Review of a minibinder against a Sutterella Rrf2 family protein

The target is an Rrf2 family protein from Sutterella, possibly a single domain of it. Its site combines a largely charged helical surface with a glycine-rich loop and the flanking strands.

Target sequence: MSFLKIGTRSRYALRFMIELAEVERAARSDETRRRGYVKLRTVASSQDISWRYLEQIAPALAEAGMVETGRGPLGGYRLLRNPATLTVAEILAVVESDEAPMKCFDPEDDCSRRAGCAATFLWKGLSDVVDKYLQSVTLQDLLDGRVTVPKLIGARHDEPVPPDANASEIDEKA

Starting binder, 79 residues: SEMEELLKEVAKELVDFYINLDEDDDADEAERKMEELLRRIIEYLRRKDPGFKGMSDEEIRDLIDPYFWKFLFEYYLGR

Computed backbone of the complex, before any changes:
């Protein structure tokens, strides 16, 4: 699950957005919790995240129109977008702005030393699958525990992997 | 205007204080510290410019608010 490196910013951004969405949901159902805004220190405490790291992330999400600031210096943040229409891909795009997943997709990287077009094509294909998956998952899906597994696309069809091809001792660690 | 410049001045002070809050403070402690500073700032503004004397605390906080978020975002976004 980690052949693509999702950075700390991405993980913390998702936790932040999930927490805001949970608070918004809870506030609508609890008359005694009439606040829609969450302070970063509260998120940091509840999610076991560095408050200072959230301070680097939250402004970017606010500028992208995904969250809004509360009134006053202690106002905090609240979810602005509908979680049913906000994709994980959109959230990650805001916080992972400067790093290509593979160096061969960096326009500044002149790859005359790579294994040629075939290897580059493989990494592009992998990147496209990951992007398509992240575009298919909404914040609401995360809230409801409805994370979907992407369907395999391409020349291969849904046939089982031969039982002896990959001894799956790792799969027994569950 | 003189009022606008005072609002910018205090907003920058609030941002600096907020950024330097003790990491070990929980949300309630941080809130208490920020509320105390805001109270002092409002009193300062009323001493400095009669235009603030006719405003409620809430109205003055509303005037500070956009400058606070603007400067906080400039700090974290590198502008």
């Amino acid at each position: 699950m980690s052949f693509l490196k999702i950075g700390t910013r991405s993980r913390y951004a998702l936790r932040f957005m999930i927490e805001l969405a949970e608070v918004e949901r809870a506030a609508r159902s609890d008359e005694t919790r009439r606040r829609g805004y969450v302070k970063l220190r509260t998120v940091a405490s509840s999610q076991d995240i560095s408050w200072r790291y959230l301070e680097q992330i939250a402004p970017a999400l606010a500028e992208a129109g995904m969250v809004e600031t509360g009134r006053g210096p202690l106002g905090g943040y609240r979810l602005l977008r509908n979680p049913a229409t906000l994709t994980v891909a959109e959230i990650l795009a805001v916080v992972e702005s400067d790093e290509a997943p593979m160096k061969c997709f960096d326009p500044e990287d002149d790859c005359s030393r790579r294994a040629g077009c075939a290897a580059t094509f493989l990494w592009k294909g992998l990147s496209d699958v990951v992007d398509k998956y992240l575009q298919s998952v909404t914040l609401q899906d995360l809230l409801d525990g409805r994370v979907t597994v992407p369907k395999l696309i391409g020349a291969r069809h849904d046939e089982p992997v031969p039982p002896d091809a990959n001894a799956s001792e790792i799969d027994e660690k569950a | 205007s003189e009022m606008e410049e005072l609002l910018k001045e205090v907003a920058k002070e609030l941002v600096d204080f907020y950024i330097n809050l003790d990491e070990d403070d929980d949300a309630d402690e941080a809130e208490r510290k920020m509320e105390e500073l805001l109270r002092r700032i409002i009193e300062y503004l009323r001493r400095k410019d009669p235009g603030f004397k006719g405003m409620s605390d809430e109205e003055i906080r509303d005037l500070i608010d956009p400058y606070f978020w603007k400067f906080l975002f400039e700090y974290y976004l590198g502008r």

At the start, the binder's first helix and following loop meet target R41, R52 and E55. Its second helix reaches target K39, P73 and L74, and its third runs from the glycine-rich loop to target P59 and E63. All structures and outcomes here are computed, and none is measured. Residues belong to the binder unless marked as the target's, and the reference is the best design so far.

Introducing A30N/D65G is predicted to lower binding sharply. In the starting design, A30 rests against target R41, while D65 contacts target R71 and hydrogen-bonds to the backbone of target G72. The variant has no reliable placement, so neither mutation can be singled out.

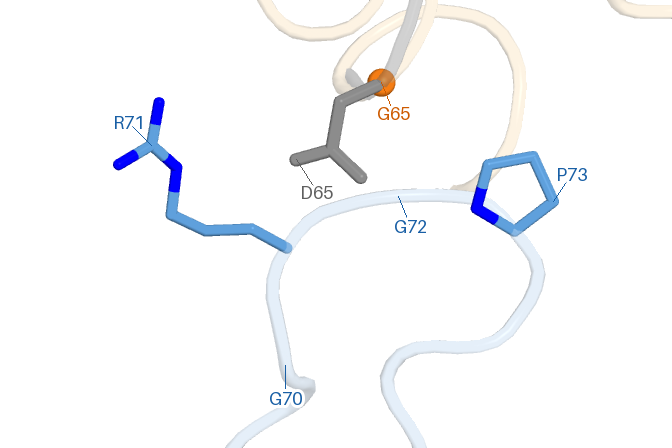
D65G overlaid on the earlier pose near target G70, R71, G72 and P73, with the old side chain gray, the new one orange and target residues blue. The close-ups each come from a single predicted structure, whose polar contacts are dashed; the discussion ignores those that don't recur across predictions.

The I19K/E35R variant shows greatly reduced predicted binding. I19 originally makes a backbone hydrogen bond to target R52, and E35 lies against target L74. No convincing complex forms, perhaps because added positive charge suits this arginine-bearing surface poorly.

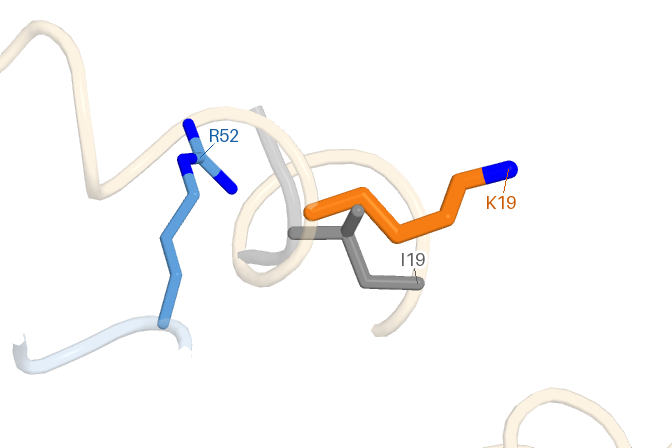
I19K overlaid on the earlier pose beside target R52.

For I19V/D65G/Y76F, predicted affinity falls far below the reference. The mutations shorten I19, remove the side chain facing target R71 and G72, and take the hydroxyl off the ring covering target E55, Q56 and P59. Without a dependable pose, the cause stays open.

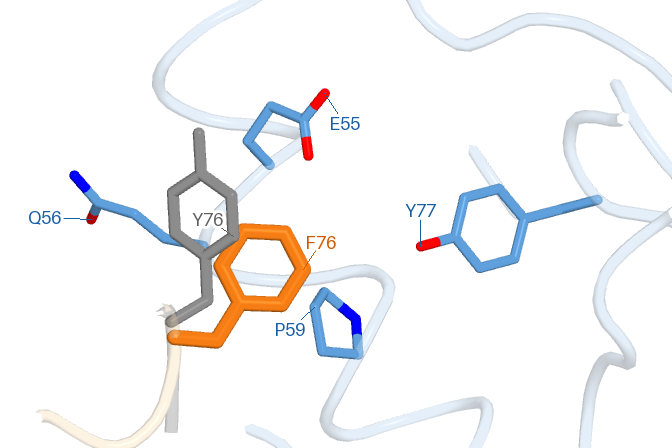
Y76F overlaid on the earlier pose near target E55, Q56, P59 and Y77.

According to the prediction, F73N/Y76F/R79K makes the binder much worse at holding the target. In the reference, both rings contact target P59, and R79 forms a salt bridge with target E63. The variant's position is too uncertain to tell what replaces these contacts.

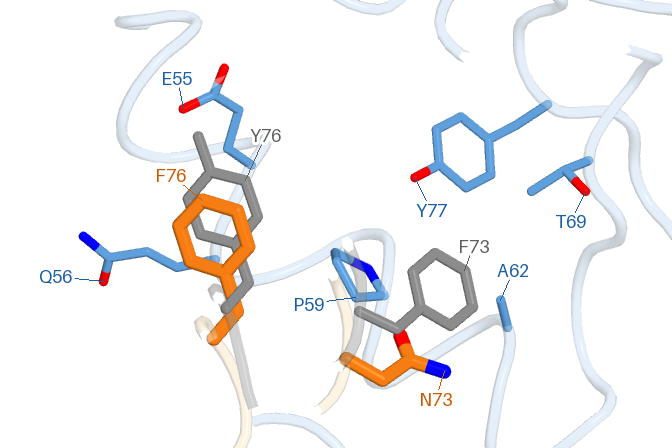
Y76F and F73N with target E55, Q56, P59, A62, T69 and Y77.

The A27P/F68Y variant is expected to gain affinity and becomes the reference. A27 only grazes target R41 and T42, whereas P27 sits against that arginine and may also steady the start of the second helix. Y68 keeps the contact with target P73, and Y76 gains a hydrogen bond to target E55. Either mutation could be responsible.

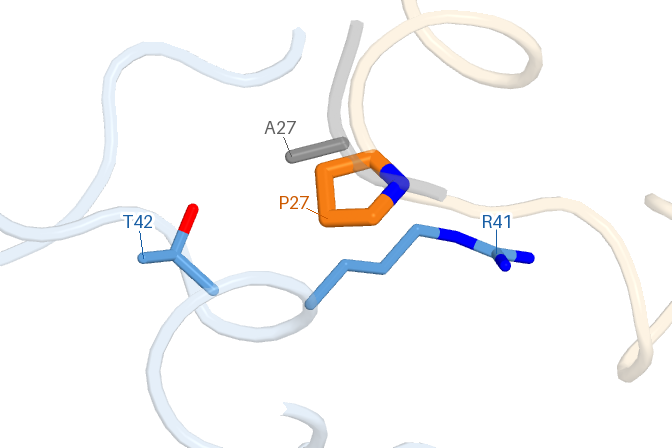
A27P with target R41 and T42.

Introducing K48E/L72K/F73G is predicted to lower binding. Position 48 has no lasting contact either way, and K72 gains a salt bridge to target E55. G73 gives up the ring's packing against target P59, A62, T69 and Y77. Hydrogen bonds from D22 and D25 to target R41 and from Y76 to target E55 also disappear, and together the losses may outweigh the gain.

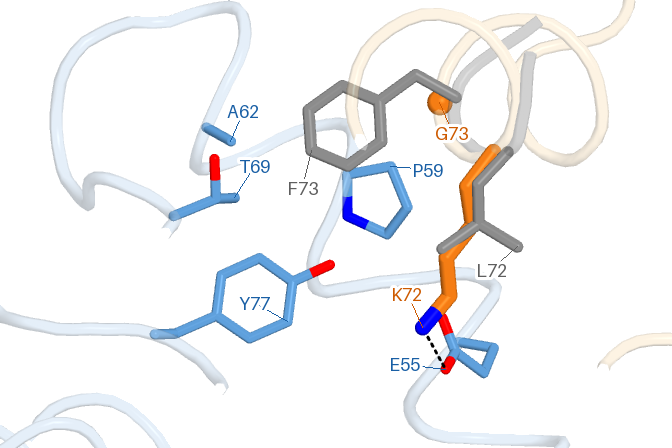
F73G and L72K with target E55, P59, A62, T69 and Y77.

The I19Q/L21K variant shows far weaker computed binding. Both original residues make backbone hydrogen bonds to target R52, and L21 leans on target R41. A lysine near these arginines may be repelled, though there is no trustworthy pose to confirm it.

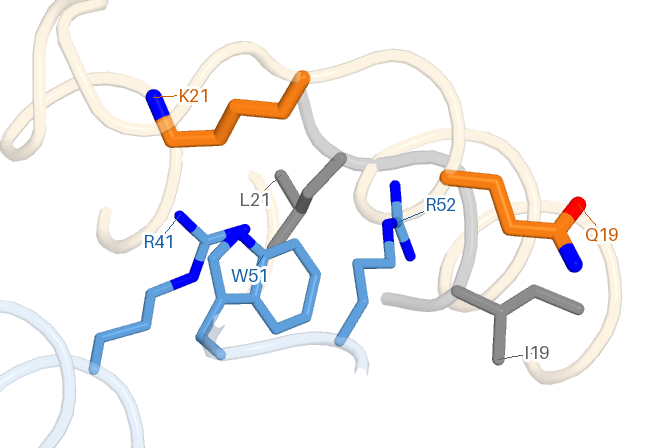
L21K and I19Q overlaid on the earlier pose near target R41, W51 and R52.

For R61S/D65G/F73G, predicted affinity rises, making this the reference. The small replacements only brush the target, giving up the D65 hydrogen bond to target G72 and the F73 packing. However, L38 now meets target L74, and W69 meets target P73. Less bulk may let the binder settle against this loop, although no single mutation can be credited.

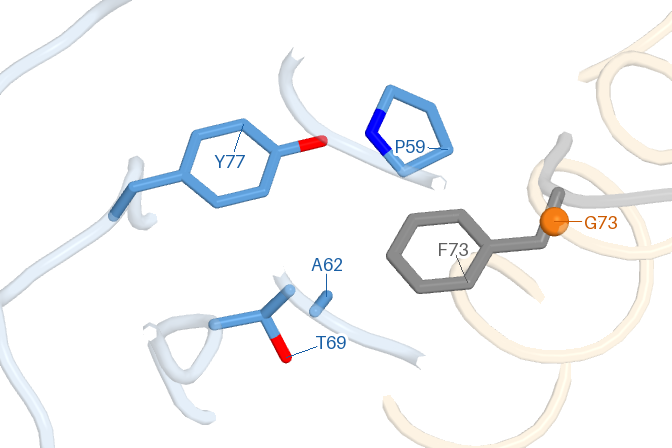
F73G with target P59, A62, T69 and Y77.

According to the prediction, D28G/E31R/L77K leaves the binder far less able to hold the target. D28 has little contact to lose, but R31 forfeits salt bridges to target K39 and R41 and puts like charge near them. K77 trades packing around target P59 for a salt bridge to target E63, which R79 loses.

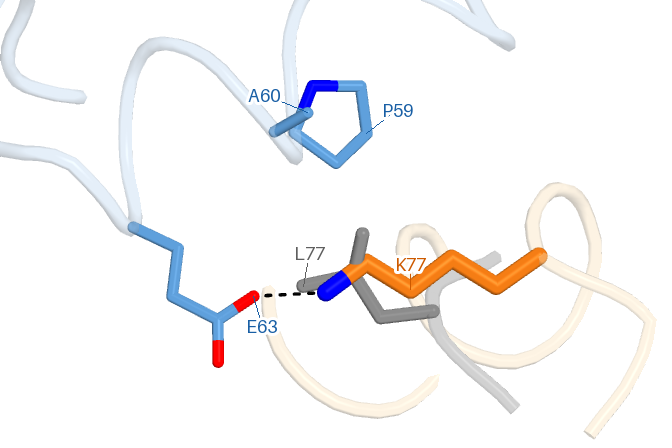
L77K with target P59, A60 and E63.

The L38F/Y76I variant is expected to lose affinity. Position 38 shifts from target L74 to target P73, and E35 also leaves that leucine. I76 still touches target E55 but cannot make the tyrosine's hydrogen bond. A poorer fit at the loop or the missing ring at 76 could explain the decline.

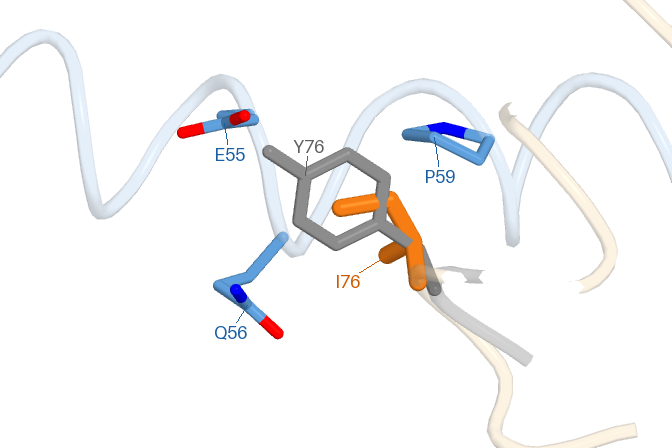
Y76I with target E55, Q56 and P59.

Introducing M34R/L38K/L77N is predicted to lower binding severely. M34 and L38 cover target L74 in the reference, and L77 lies over target P59, A60 and E63. The variant finds no reliable pose, plausibly because charged and polar groups are costly to bury there.

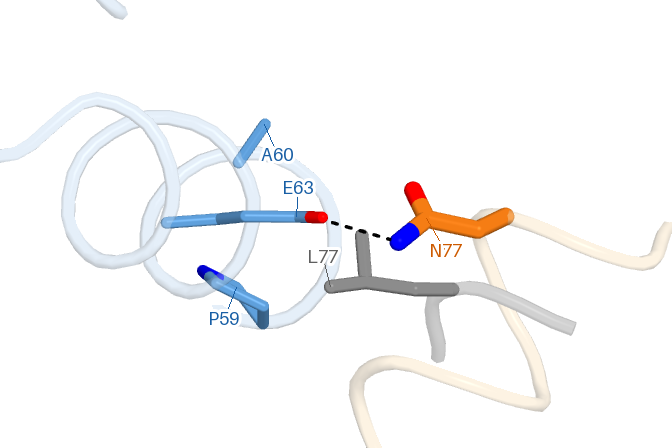
L77N with target P59, A60 and E63.

The A30V/E31L/E35D variant shows much reduced modelled binding. Position 30 moves from target W51 to target R41, and L31 touches target K39 without the former salt bridges. The shorter D35 scarcely reaches target L74, which L38 also loses, suggesting a looser fit along the second helix.

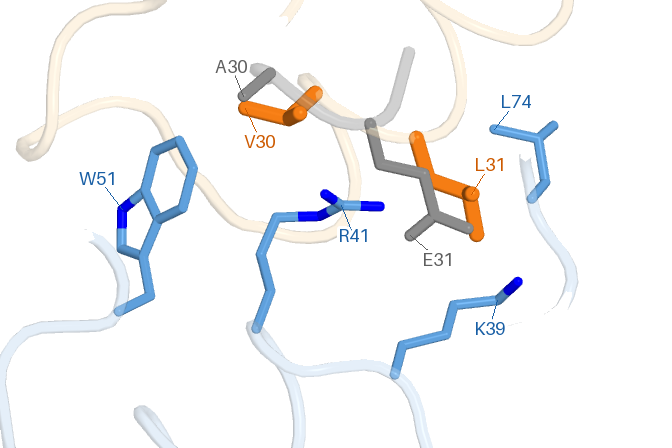
E31L and A30V with target K39, R41, W51 and L74.

For L21F/E23N/E35K, predicted affinity falls steeply. F21 remains marginal to the interface and K35 still lies against target L74, but N23 loses the packing and salt bridge with target R52. That loss is a likely contributor, though the charge reversal at 35 may matter too.

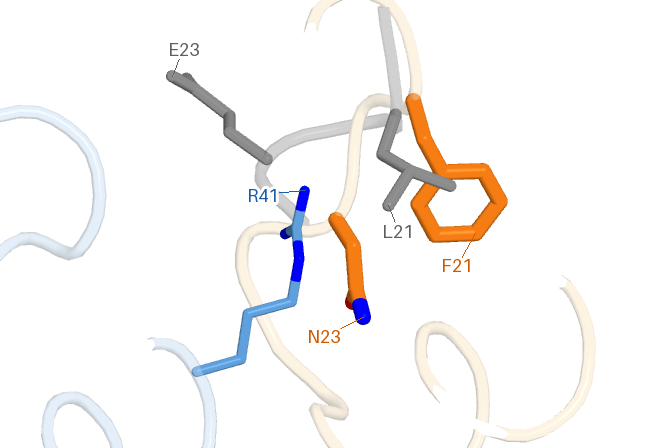
E23N and L21F near target R41, with the old binder overlaid on the new pose.

According to the prediction, L21M/L72K/Y76F makes the binder better at holding the target, and it becomes the reference. M21 and I19 gain backbone hydrogen bonds to target R52, and Y18 reaches target R41. F76 still contacts target E55 without the hydrogen bond, while K72 adds a salt bridge that may compensate. L72K and Y76F each appear in earlier setbacks, so their value probably depends on context.

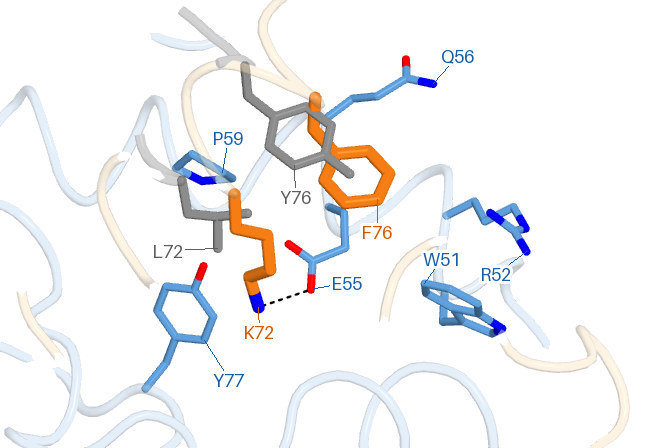
Y76F and L72K with target W51, R52, E55, Q56, P59 and Y77.

The A30S/E31A/L77M variant is expected to roughly keep the affinity of the reference, which stays in place. S30 retains contact with target R41, A31 touches target K39 without a salt bridge, and M77 extends from target P59 to A60. The bridge seems either dispensable here or offset by new packing.

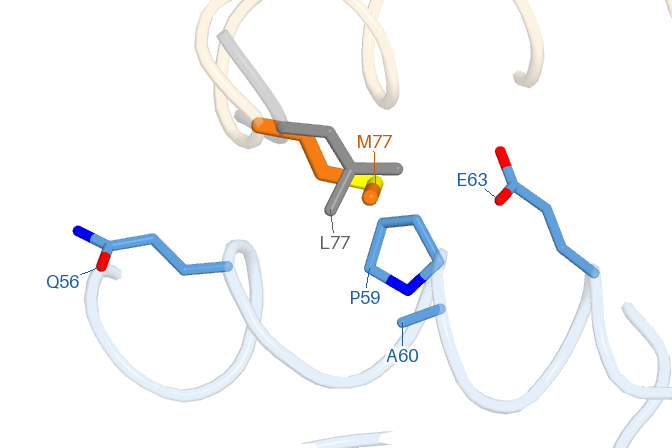
L77M with target Q56, P59, A60 and E63.

Introducing D25V/E31Q/F76Y is predicted to lower binding. V25 preserves the backbone hydrogen bond to target R41, but Y18 and D22 lose their contacts with it. Q31 drops the salt bridge to target K39, and Y76 regains no hydrogen bond to target E55. The reduced enclosure of target R41 may contribute.

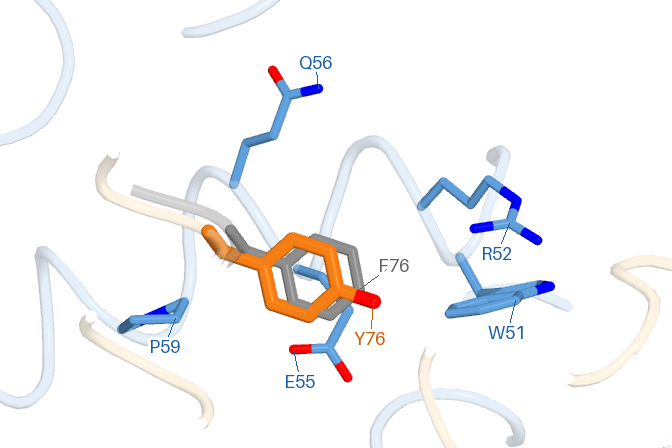
F76Y with target W51, R52, E55, Q56 and P59.

The Y68F/F76Y/R79Y variant shows reduced predicted binding. The rings at 68 and 76 stay against target P73 and E55, respectively, while Y79 replaces the salt bridge to target E63 with a hydrogen bond. Y18 again leaves target R41, and either change in contacts could matter.

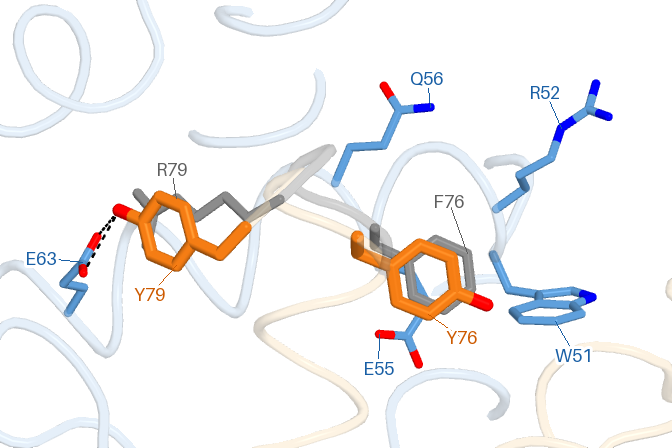
F76Y and R79Y with target W51, R52, E55, Q56 and E63.

For Y18F/A30P/F76L, computed affinity falls far below the reference. L76 still contacts target E55, but F18 cannot hydrogen-bond to it. Position 30 shifts from target R41 to target W51, and positions 18, 22, 25 and 27 all release the arginine, possibly because a proline further into the helix distorts its surroundings.

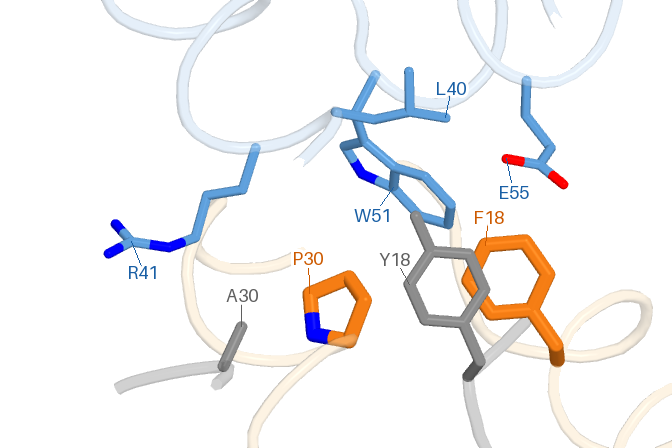
Y18F and A30P with target L40, R41, W51 and E55.

The best design overall carries L21M/A27P/R61S/D65G/F68Y/L72K/F73G/Y76F. It is predicted to bind far better than the start, with a confidently modelled interface.

Final sequence: SEMEELLKEVAKELVDFYINMDEDDDPDEAERKMEELLRRIIEYLRRKDPGFKGMSDEEISDLIGPYYWKFKGEYFLGR

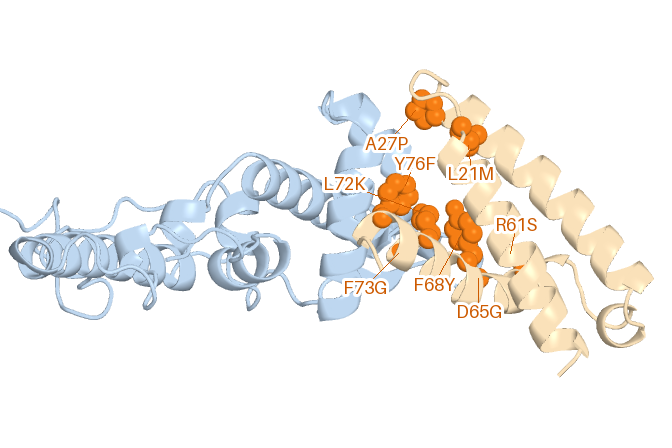
The final complex, with the target pale blue, the binder pale orange and side chains that differ from the start as orange spheres.

The predictions favor a binder that surrounds target R41 with Y18, P27, a small residue at 30 and the backbone at 22 and 25. They also favor complementary charges, with E23 at target R52, K72 at target E55 and R79 at target E63. Target E55 also takes a hydrogen bond from Y18 and packing from F76.

On the nonpolar patches, the favored arrangement has L14, L38, Y68 and W69 around target P73, L38 and the long E35 side chain against target L74, and leucine or methionine at 77 over target P59. Small residues at 61, 65 and 73 are favored as a set. Designs fare worse with positive charge at 19, 21, 31 or 35, polar or charged replacements at 34, 38 or 77, or proline at 30. Since every mutation comes with others, these preferences remain inferences from combinations.